# Mutating a minibinder against an N-acetyltransferase domain-containing protein

The target is an N-acetyltransferase domain-containing protein from Actinomycetes, possibly just one domain of it.

Target sequence: MPPGMIGRSSEYHSGMDDTTRGVRIRRGGPADAPAVLDMLDSAVVWMNDRGNTEQWGTTPFSEKPERAAQVDRYLTENLPFIAEVDGTPAAALVLDSGPDPRAPIAPAEEPERYVRLLVSDRRFAGRKLGSALLAHAVEETRRAGVRLLRVDCWAGSGGELVAYYERNGFTPTDTFLAGTWPGQVLAQRVD

Starting binder sequence: MNYTWLDYMSELMDKVDEADDKNPELEKEFDKQVKEILKSNDDDFEIRMKVMELMLKTLKEAKKQ

Every structure and binding outcome described here is computed, not measured.

## M1E, D31Y and L56R

Binder M1 grazes target Y74 and D100. D31, in binder helix 2, forms a salt bridge with target R50, and L56, in helix 3, rests against target E160. What do M1E, D31Y and L56R do together?

Prediction: They are expected to hurt binding greatly, and the starting sequence remains the working design. The mutant cannot be placed reliably on the target. Removing the charge that pairs with R50 may contribute, but no mutation is tested alone.

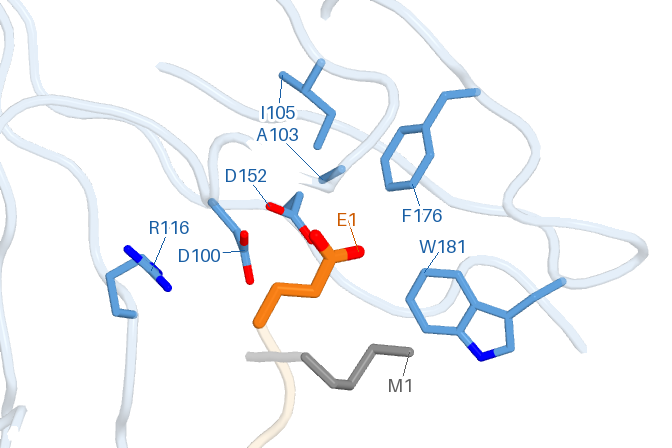
M1E overlaid on the earlier pose near target D100 and R116, with the old side chain gray, the new one orange and target residues blue. Only one of the repeated predictions is pictured each time, with dashes for its possible hydrogen bonds; a bond that most other predictions lack is treated as absent in the text.

## T4S, L6M and Y8A

T4, in the binder's opening loop, contacts target V115, R116 and V151 and hydrogen-bonds to D152 and Y165. In helix 1, L6 touches target V119, and Y8 meets target E160, L161 and Y164. How do T4S, L6M and Y8A fare?

Prediction: This mutant is expected to help and becomes the working design. S4 keeps the hydrogen bonds, M6 adds contacts with target L40, F61 and the L118 backbone, and A8 touches only Y164. Smaller neighbours may let the flexible methionine settle into a hydrophobic patch, though the credit cannot be divided.

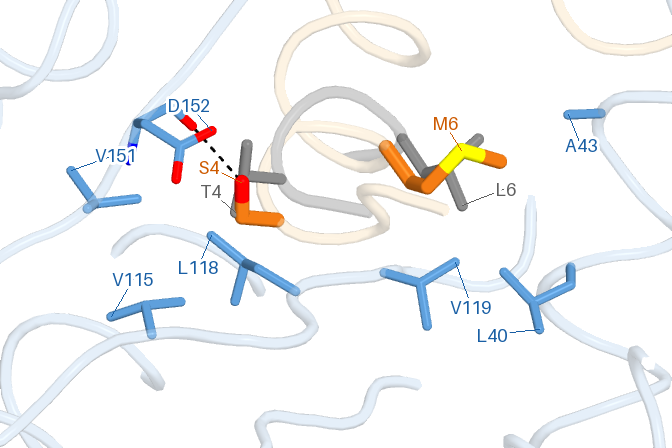
T4S and L6M beside target L40, V115, V119 and D152.

## M52E and E53L

In binder helix 3, M52 lies against target W154 and L161, and E53 also touches W154. What happens when M52E and E53L shift the negative charge by one position?

Prediction: The pair is expected to hurt badly and is dropped. E52 keeps W154 and hydrogen-bonds to target S157 but loses L161, while L53 meets W154 and S157. A carboxylate in a hydrophobic spot is the likely cost.

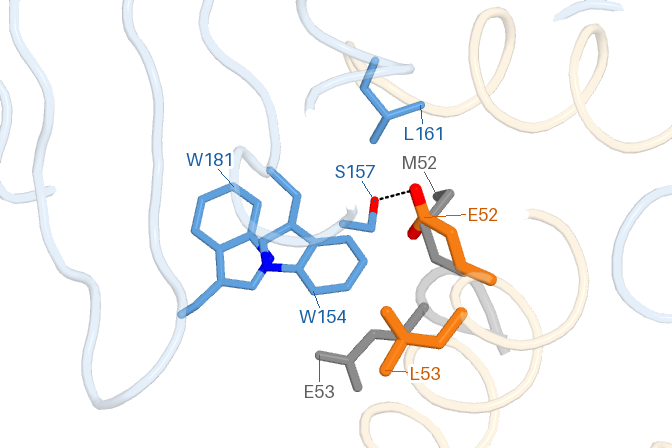
M52E and E53L among target W154, S157 and L161.

## M1S, F45M and M55L

Binder M1 brushes target Q70 and Y74. In helix 3, F45 leans on target W181 and M55 on target W46. What follows from M1S, F45M and M55L?

Prediction: These are expected to hurt substantially, so the working design stands. S1 makes only glancing contacts, M45 leaves W181, and L55 stays on W46. Binder M6 also loses target F61, and binder V16 loses W46. Looser hydrophobic packing may explain the result.

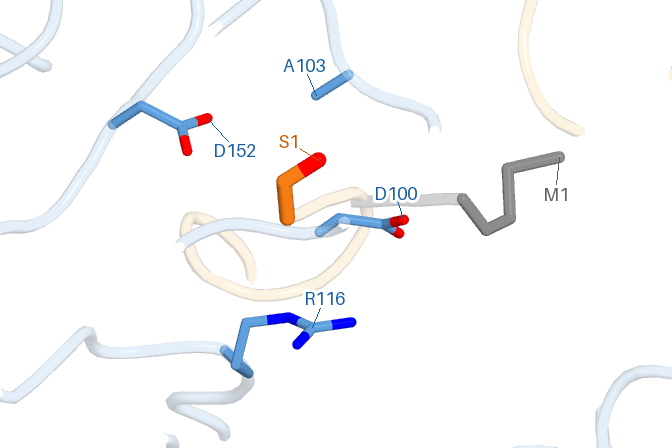
M1S near target D100 and R116, with the old binder overlaid on the new pose.

## F30Y

F30, in binder helix 2, sits against target W46 and R50. Does the hydroxyl added by F30Y matter?

Prediction: It is expected to hurt severely and is not kept. No dependable bound arrangement emerges to show why, but the site may lack room or a partner for a polar group.

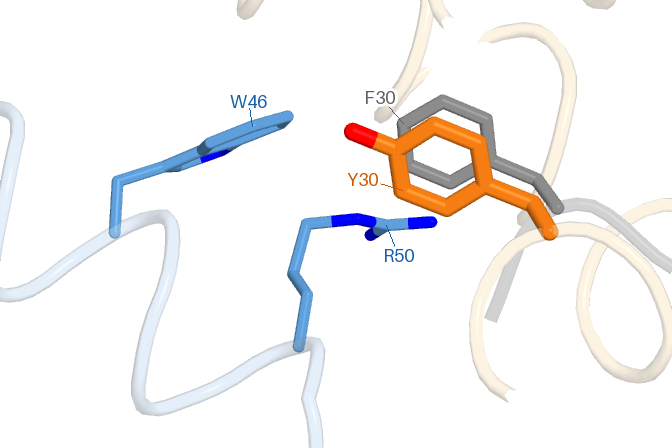
F30Y beside target W46 and R50.

## Y3T and K63R

Binder loop residue Y3 contacts target F61, Q70, Y74 and L117 and pairs with the L118 backbone. K63, in helix 3, forms a salt bridge with target E160. What do Y3T and K63R change?

Prediction: They are expected to hurt greatly and are set aside. R63 preserves the salt bridge, but T3 has no lasting contact. Threonine is probably too short and polar to replace the ring.

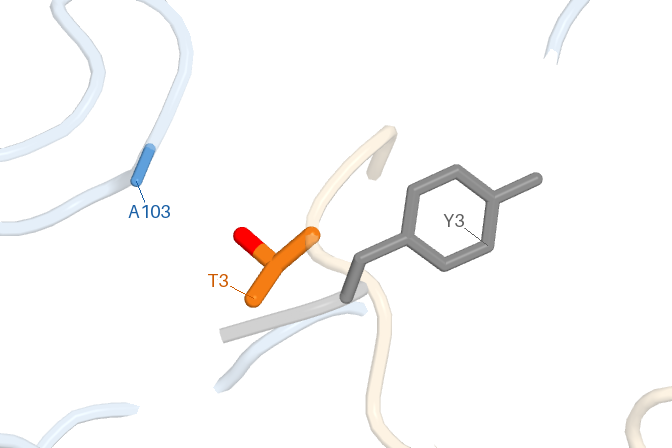
Y3T near target A103, with the old binder overlaid on the new pose.

## S4W, L38P and D44T

Binder S4 touches target V115 and hydrogen-bonds to D152 and Y165. L38, in helix 2, meets target G57, while D44, in helix 3, bonds with target T58 and K64. Where do S4W, L38P and D44T lead?

Prediction: The mutant is expected to hurt binding badly, has no reliable placement and is discarded. Tryptophan could crowd the loop, proline could disrupt the helix, and threonine cannot form the K64 salt bridge.

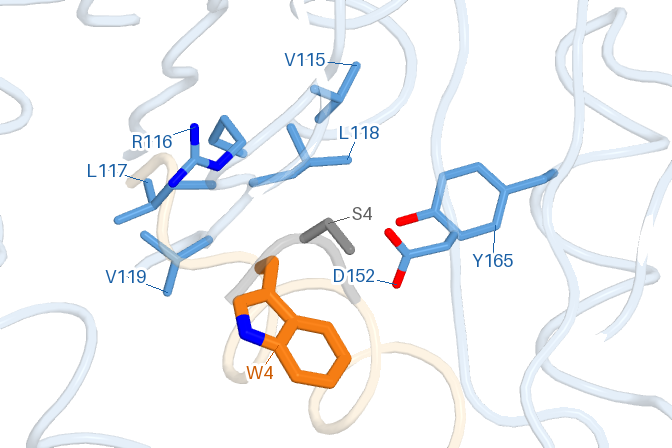
S4W overlaid on the earlier pose among target V115, D152 and Y165.

## Y3L, S10N and E46D

Binder Y3 lies among target F61, Q70, Y74 and L117. S10, in helix 1, hydrogen-bonds to target R122, and E46, in helix 3, to target W181. What is the net effect of Y3L, S10N and E46D?

Prediction: Binding is expected to stay about the same, and the working design is retained. L3 contacts target L40, Q70 and L117, N10 adds hydrogen bonds to target S120, and D46 has no stable partner. Gains and losses may cancel.

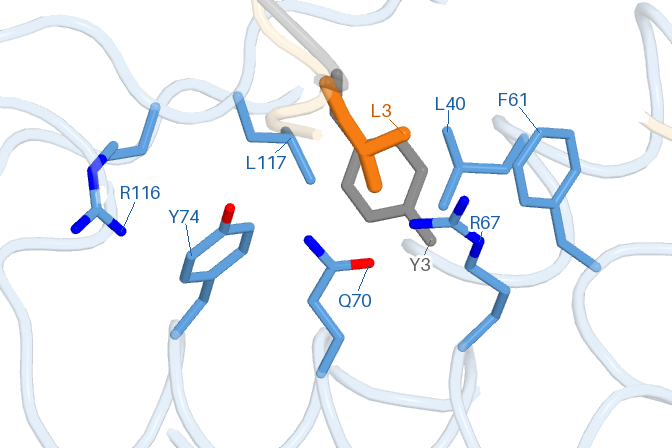
Y3L among target L40, F61, Q70, Y74 and L117.

## E46D

Binder E46 both rests on target W181 and hydrogen-bonds to it. What does E46D do alone?

Prediction: It is expected to help and joins the working design. The shorter D46 makes no persistent contact, and binder M6 loses its backbone bond to target L118, so the contacts do not explain the gain. Y3L and S10N together apparently offset this benefit in the previous mutant.

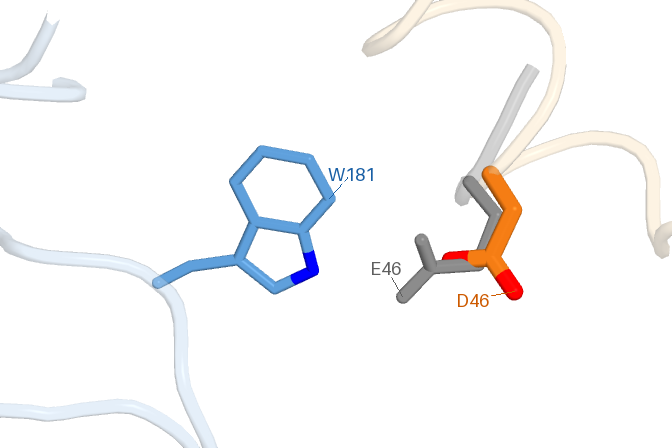
E46D beside target W181.

## S10N, F45M and L56I

Binder S10 bonds to target R122, binder F45 touches target W181, and binder L56 meets target W154, S157 and E160. How does the design respond to S10N, F45M and L56I?

Prediction: The combination is expected to help and is carried forward. N10 reaches the target S120 backbone while staying on R122, and M45 and I56 keep their predecessors' partners. Binder D46 now bonds to target T180. Added hydrogen bonding with largely preserved packing is a plausible reason. F45M also appeared in a poor mutant, so a group's outcome is no verdict on each member.

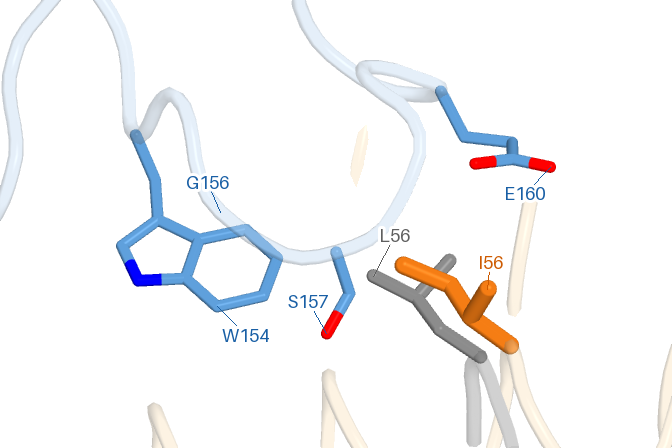
L56I beside target W154, S157 and E160.

## M49W

M49, in binder helix 3, nestles among target W154, T180 and W181. Does M49W suit these aromatic surroundings?

Prediction: The mutation is expected to hurt considerably, and methionine stays. W49 touches W154 and W181 but loses T180. Binder D46 also loses T180, and binder M52 loses W181. The rigid ring probably displaces neighbours that a flexible chain accommodates.

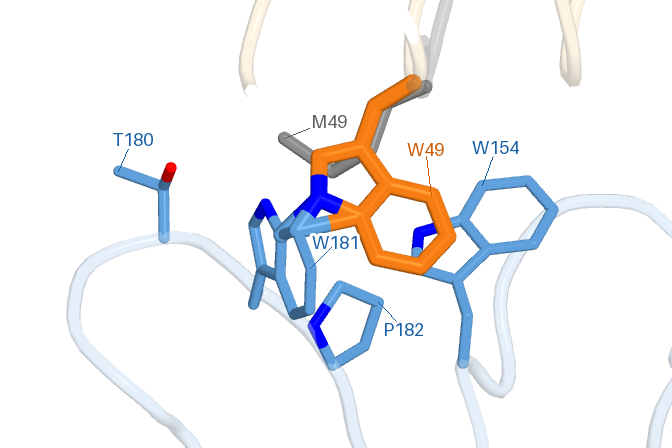
M49W among target W154, T180 and W181.

## W5A

At the start of binder helix 1, W5 presses against target C153 and W181. What happens when W5A removes the ring?

Prediction: This is expected to hurt greatly and is rejected. A5 only skims target L161 and Y165, and binder Y3 loses its backbone bond to target R116. The ring may both fill space and steady the adjoining loop.

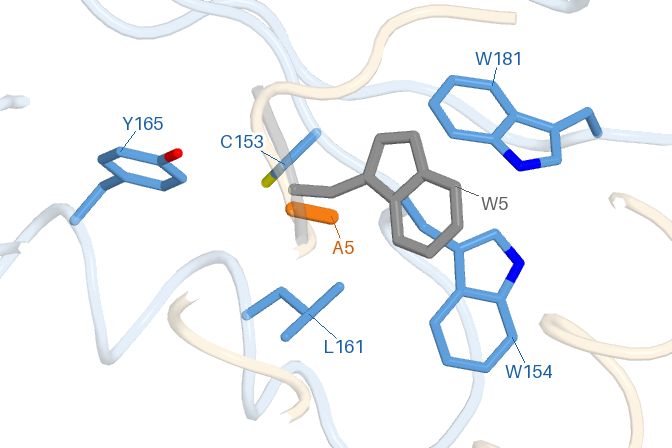
W5A near target C153, L161, Y165 and W181.

## S4N, W5Y and D31I

Binder S4 meets target V115, D152 and Y165, binder W5 touches target C153 and W181, and binder D31 pairs with target R50. What comes of S4N, W5Y and D31I?

Prediction: Together they are expected to hurt badly, and none is kept. N4 gains bonds to the target backbone, but Y5 and I31 make only faint contacts. The D31 salt bridge disappears, as does binder Y3's backbone pairing with target R116 and L118. These losses seem to outweigh the new bonds.

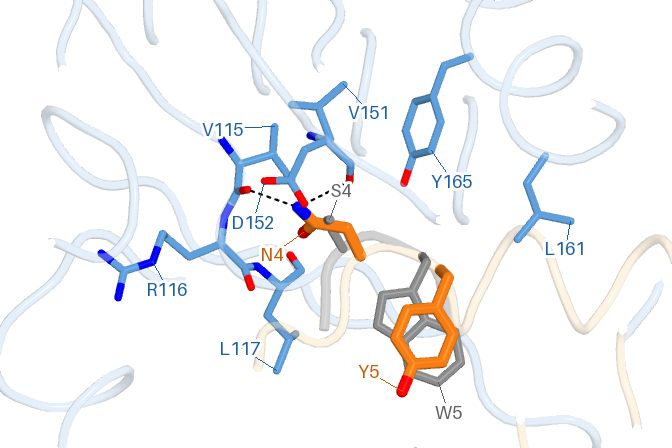
S4N and W5Y among target V115, L117, D152 and Y165.

## A8L

In binder helix 1, A8 touches target L161 and Y164. What does the larger hydrophobic side chain of A8L bring?

Prediction: It is expected to hurt markedly, so alanine remains. L8 has the same partners, but binder S4, W5 and D7 lose packing against target V115, C153 and Y164, respectively. Extra bulk may prop the helix away, consistent with Y8A belonging to a helpful mutant.

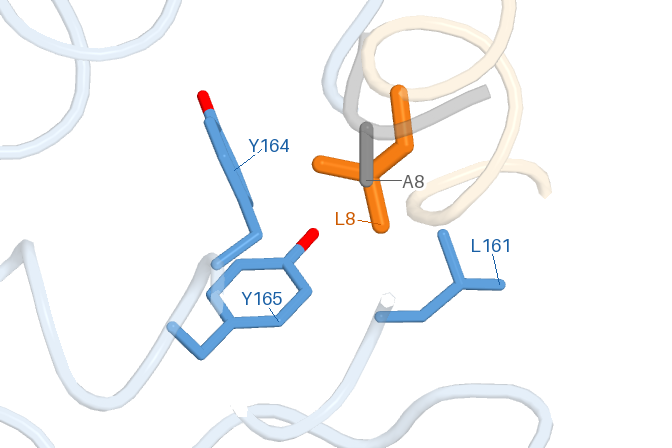
A8L beside target L161, Y164 and Y165.

## Y3L and W5H

Binder Y3 now contacts target L40, F61, Y74 and L117, bonds to R67, and pairs with the R116 and L118 backbone. Binder W5 touches target C153 and W181. How do Y3L and W5H perform?

Prediction: The pair is expected to help and enters the working design. L3 keeps the backbone pairing and meets target L40, F61, Q70 and L117. H5 holds W181, and binder N2 gains a hydrogen bond to R116. Smaller side chains may seat the loop better, though neither mutation is isolated.

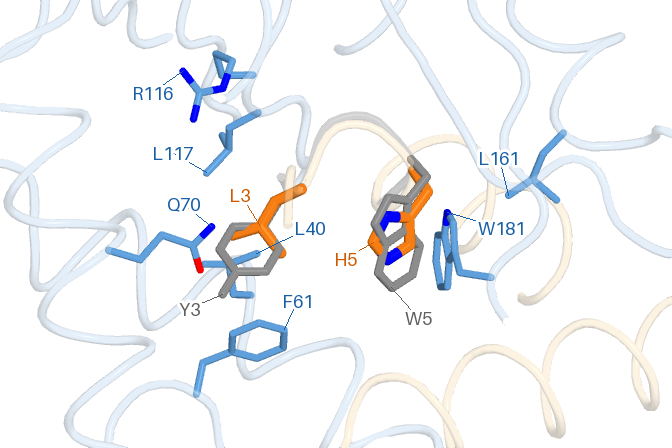
Y3L and W5H among target L40, F61, L117 and W181.

## S4Y and M45Q

Binder S4 hydrogen-bonds to target Y165 and the D152 backbone, while binder M45 lies on target W181. What results from S4Y and M45Q?

Prediction: They are expected to hurt severely and are dropped. Y4 gives up those bonds and contacts W181, which Q45 scarcely reaches. Binder N2 and L3 lose their bonds to target R116, suggesting that tyrosine pushes the loop out of place.

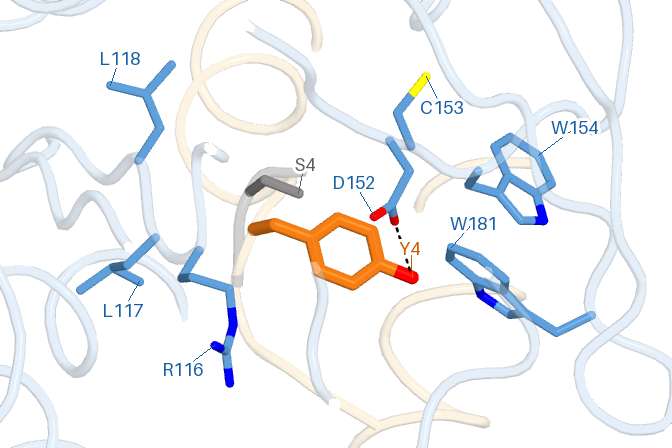
S4Y near target R116, D152 and W181.

## M13H, R48P and M52E

M13, in binder helix 1, meets target A43, W46 and R122. In helix 3, R48 touches target F61 near the like-charged R67, and M52 contacts target W154, L161 and W181. What should we expect of M13H, R48P and M52E?

Prediction: This set is expected to hurt greatly and is discarded, with no trustworthy model of its complex. Any relief of charge repulsion is probably outweighed by a proline within a helix and polar replacements for packed methionines.

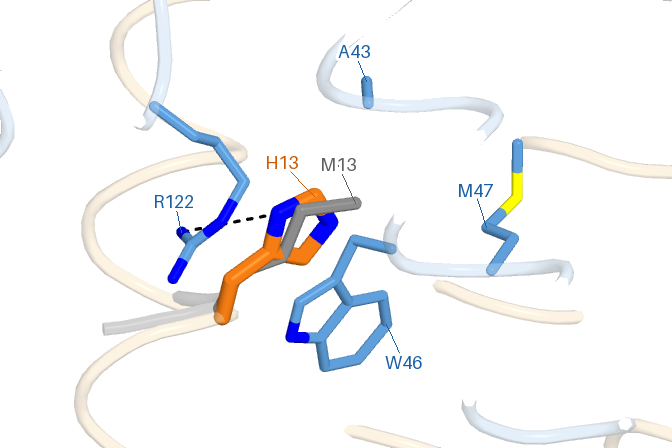
M13H beside target A43, W46 and R122.

## S4M and F30L

Binder S4 bonds to target D152 and Y165, and binder F30 rests against target W46 and R50. How do S4M and F30L affect binding?

Prediction: They are expected to hurt substantially, leaving the working design unchanged. M4 trades the hydrogen bonds for contact with target R116 and L117, binder N2 loses R116, and L30 no longer reaches W46. Either mutation could be responsible.

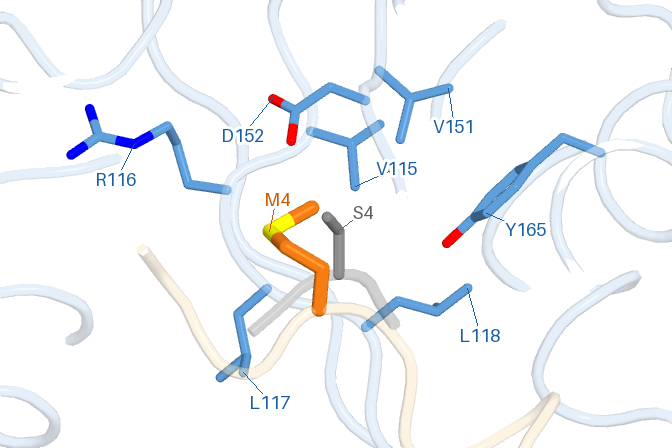
S4M among target R116, L117, D152 and Y165.

## What this target wants from a binder

The best design carries Y3L, T4S, W5H, L6M, Y8A, S10N, F45M, E46D and L56I. It has a confidently modelled interface and is predicted to bind far better than the start.

Final sequence: MNLSHMDAMNELMDKVDEADDKNPELEKEFDKQVKEILKSNDDDMDIRMKVMELMIKTLKEAKKQ

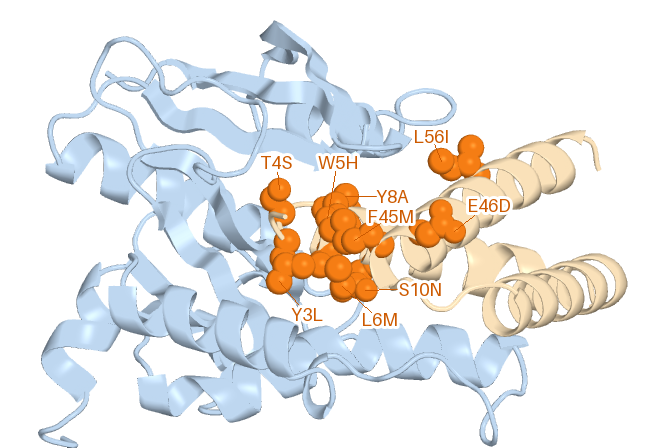
The final complex, with the target pale blue, the binder pale orange and side chains that differ from the start as orange spheres.

The predictions favor an opening loop and first helix that pair with the backbone of target R116 and L118. On the binder, this goes with a sizeable hydrophobic side chain at position 3, a small hydrogen-bonding serine at 4, a ring that reaches target W181 at 5, methionine at 6 and alanine at 8. Binder D7 and N10 supply hydrogen bonds to target S120.

Around target W46 and R50, the favored design keeps binder M13 and F30 for packing and acidic D17, D20 and D31 for salt bridges. Around target W154 and W181, it uses flexible methionines at binder positions 45, 49 and 52.

Single mutations argue against extra bulk at binder positions 8 and 49, removing the ring at 5 and adding a hydroxyl at 30. Combined mutations suggest, less firmly, avoiding large residues at 4, threonine at 3, loss of the acid at 31, glutamate at 52 and prolines within the helices.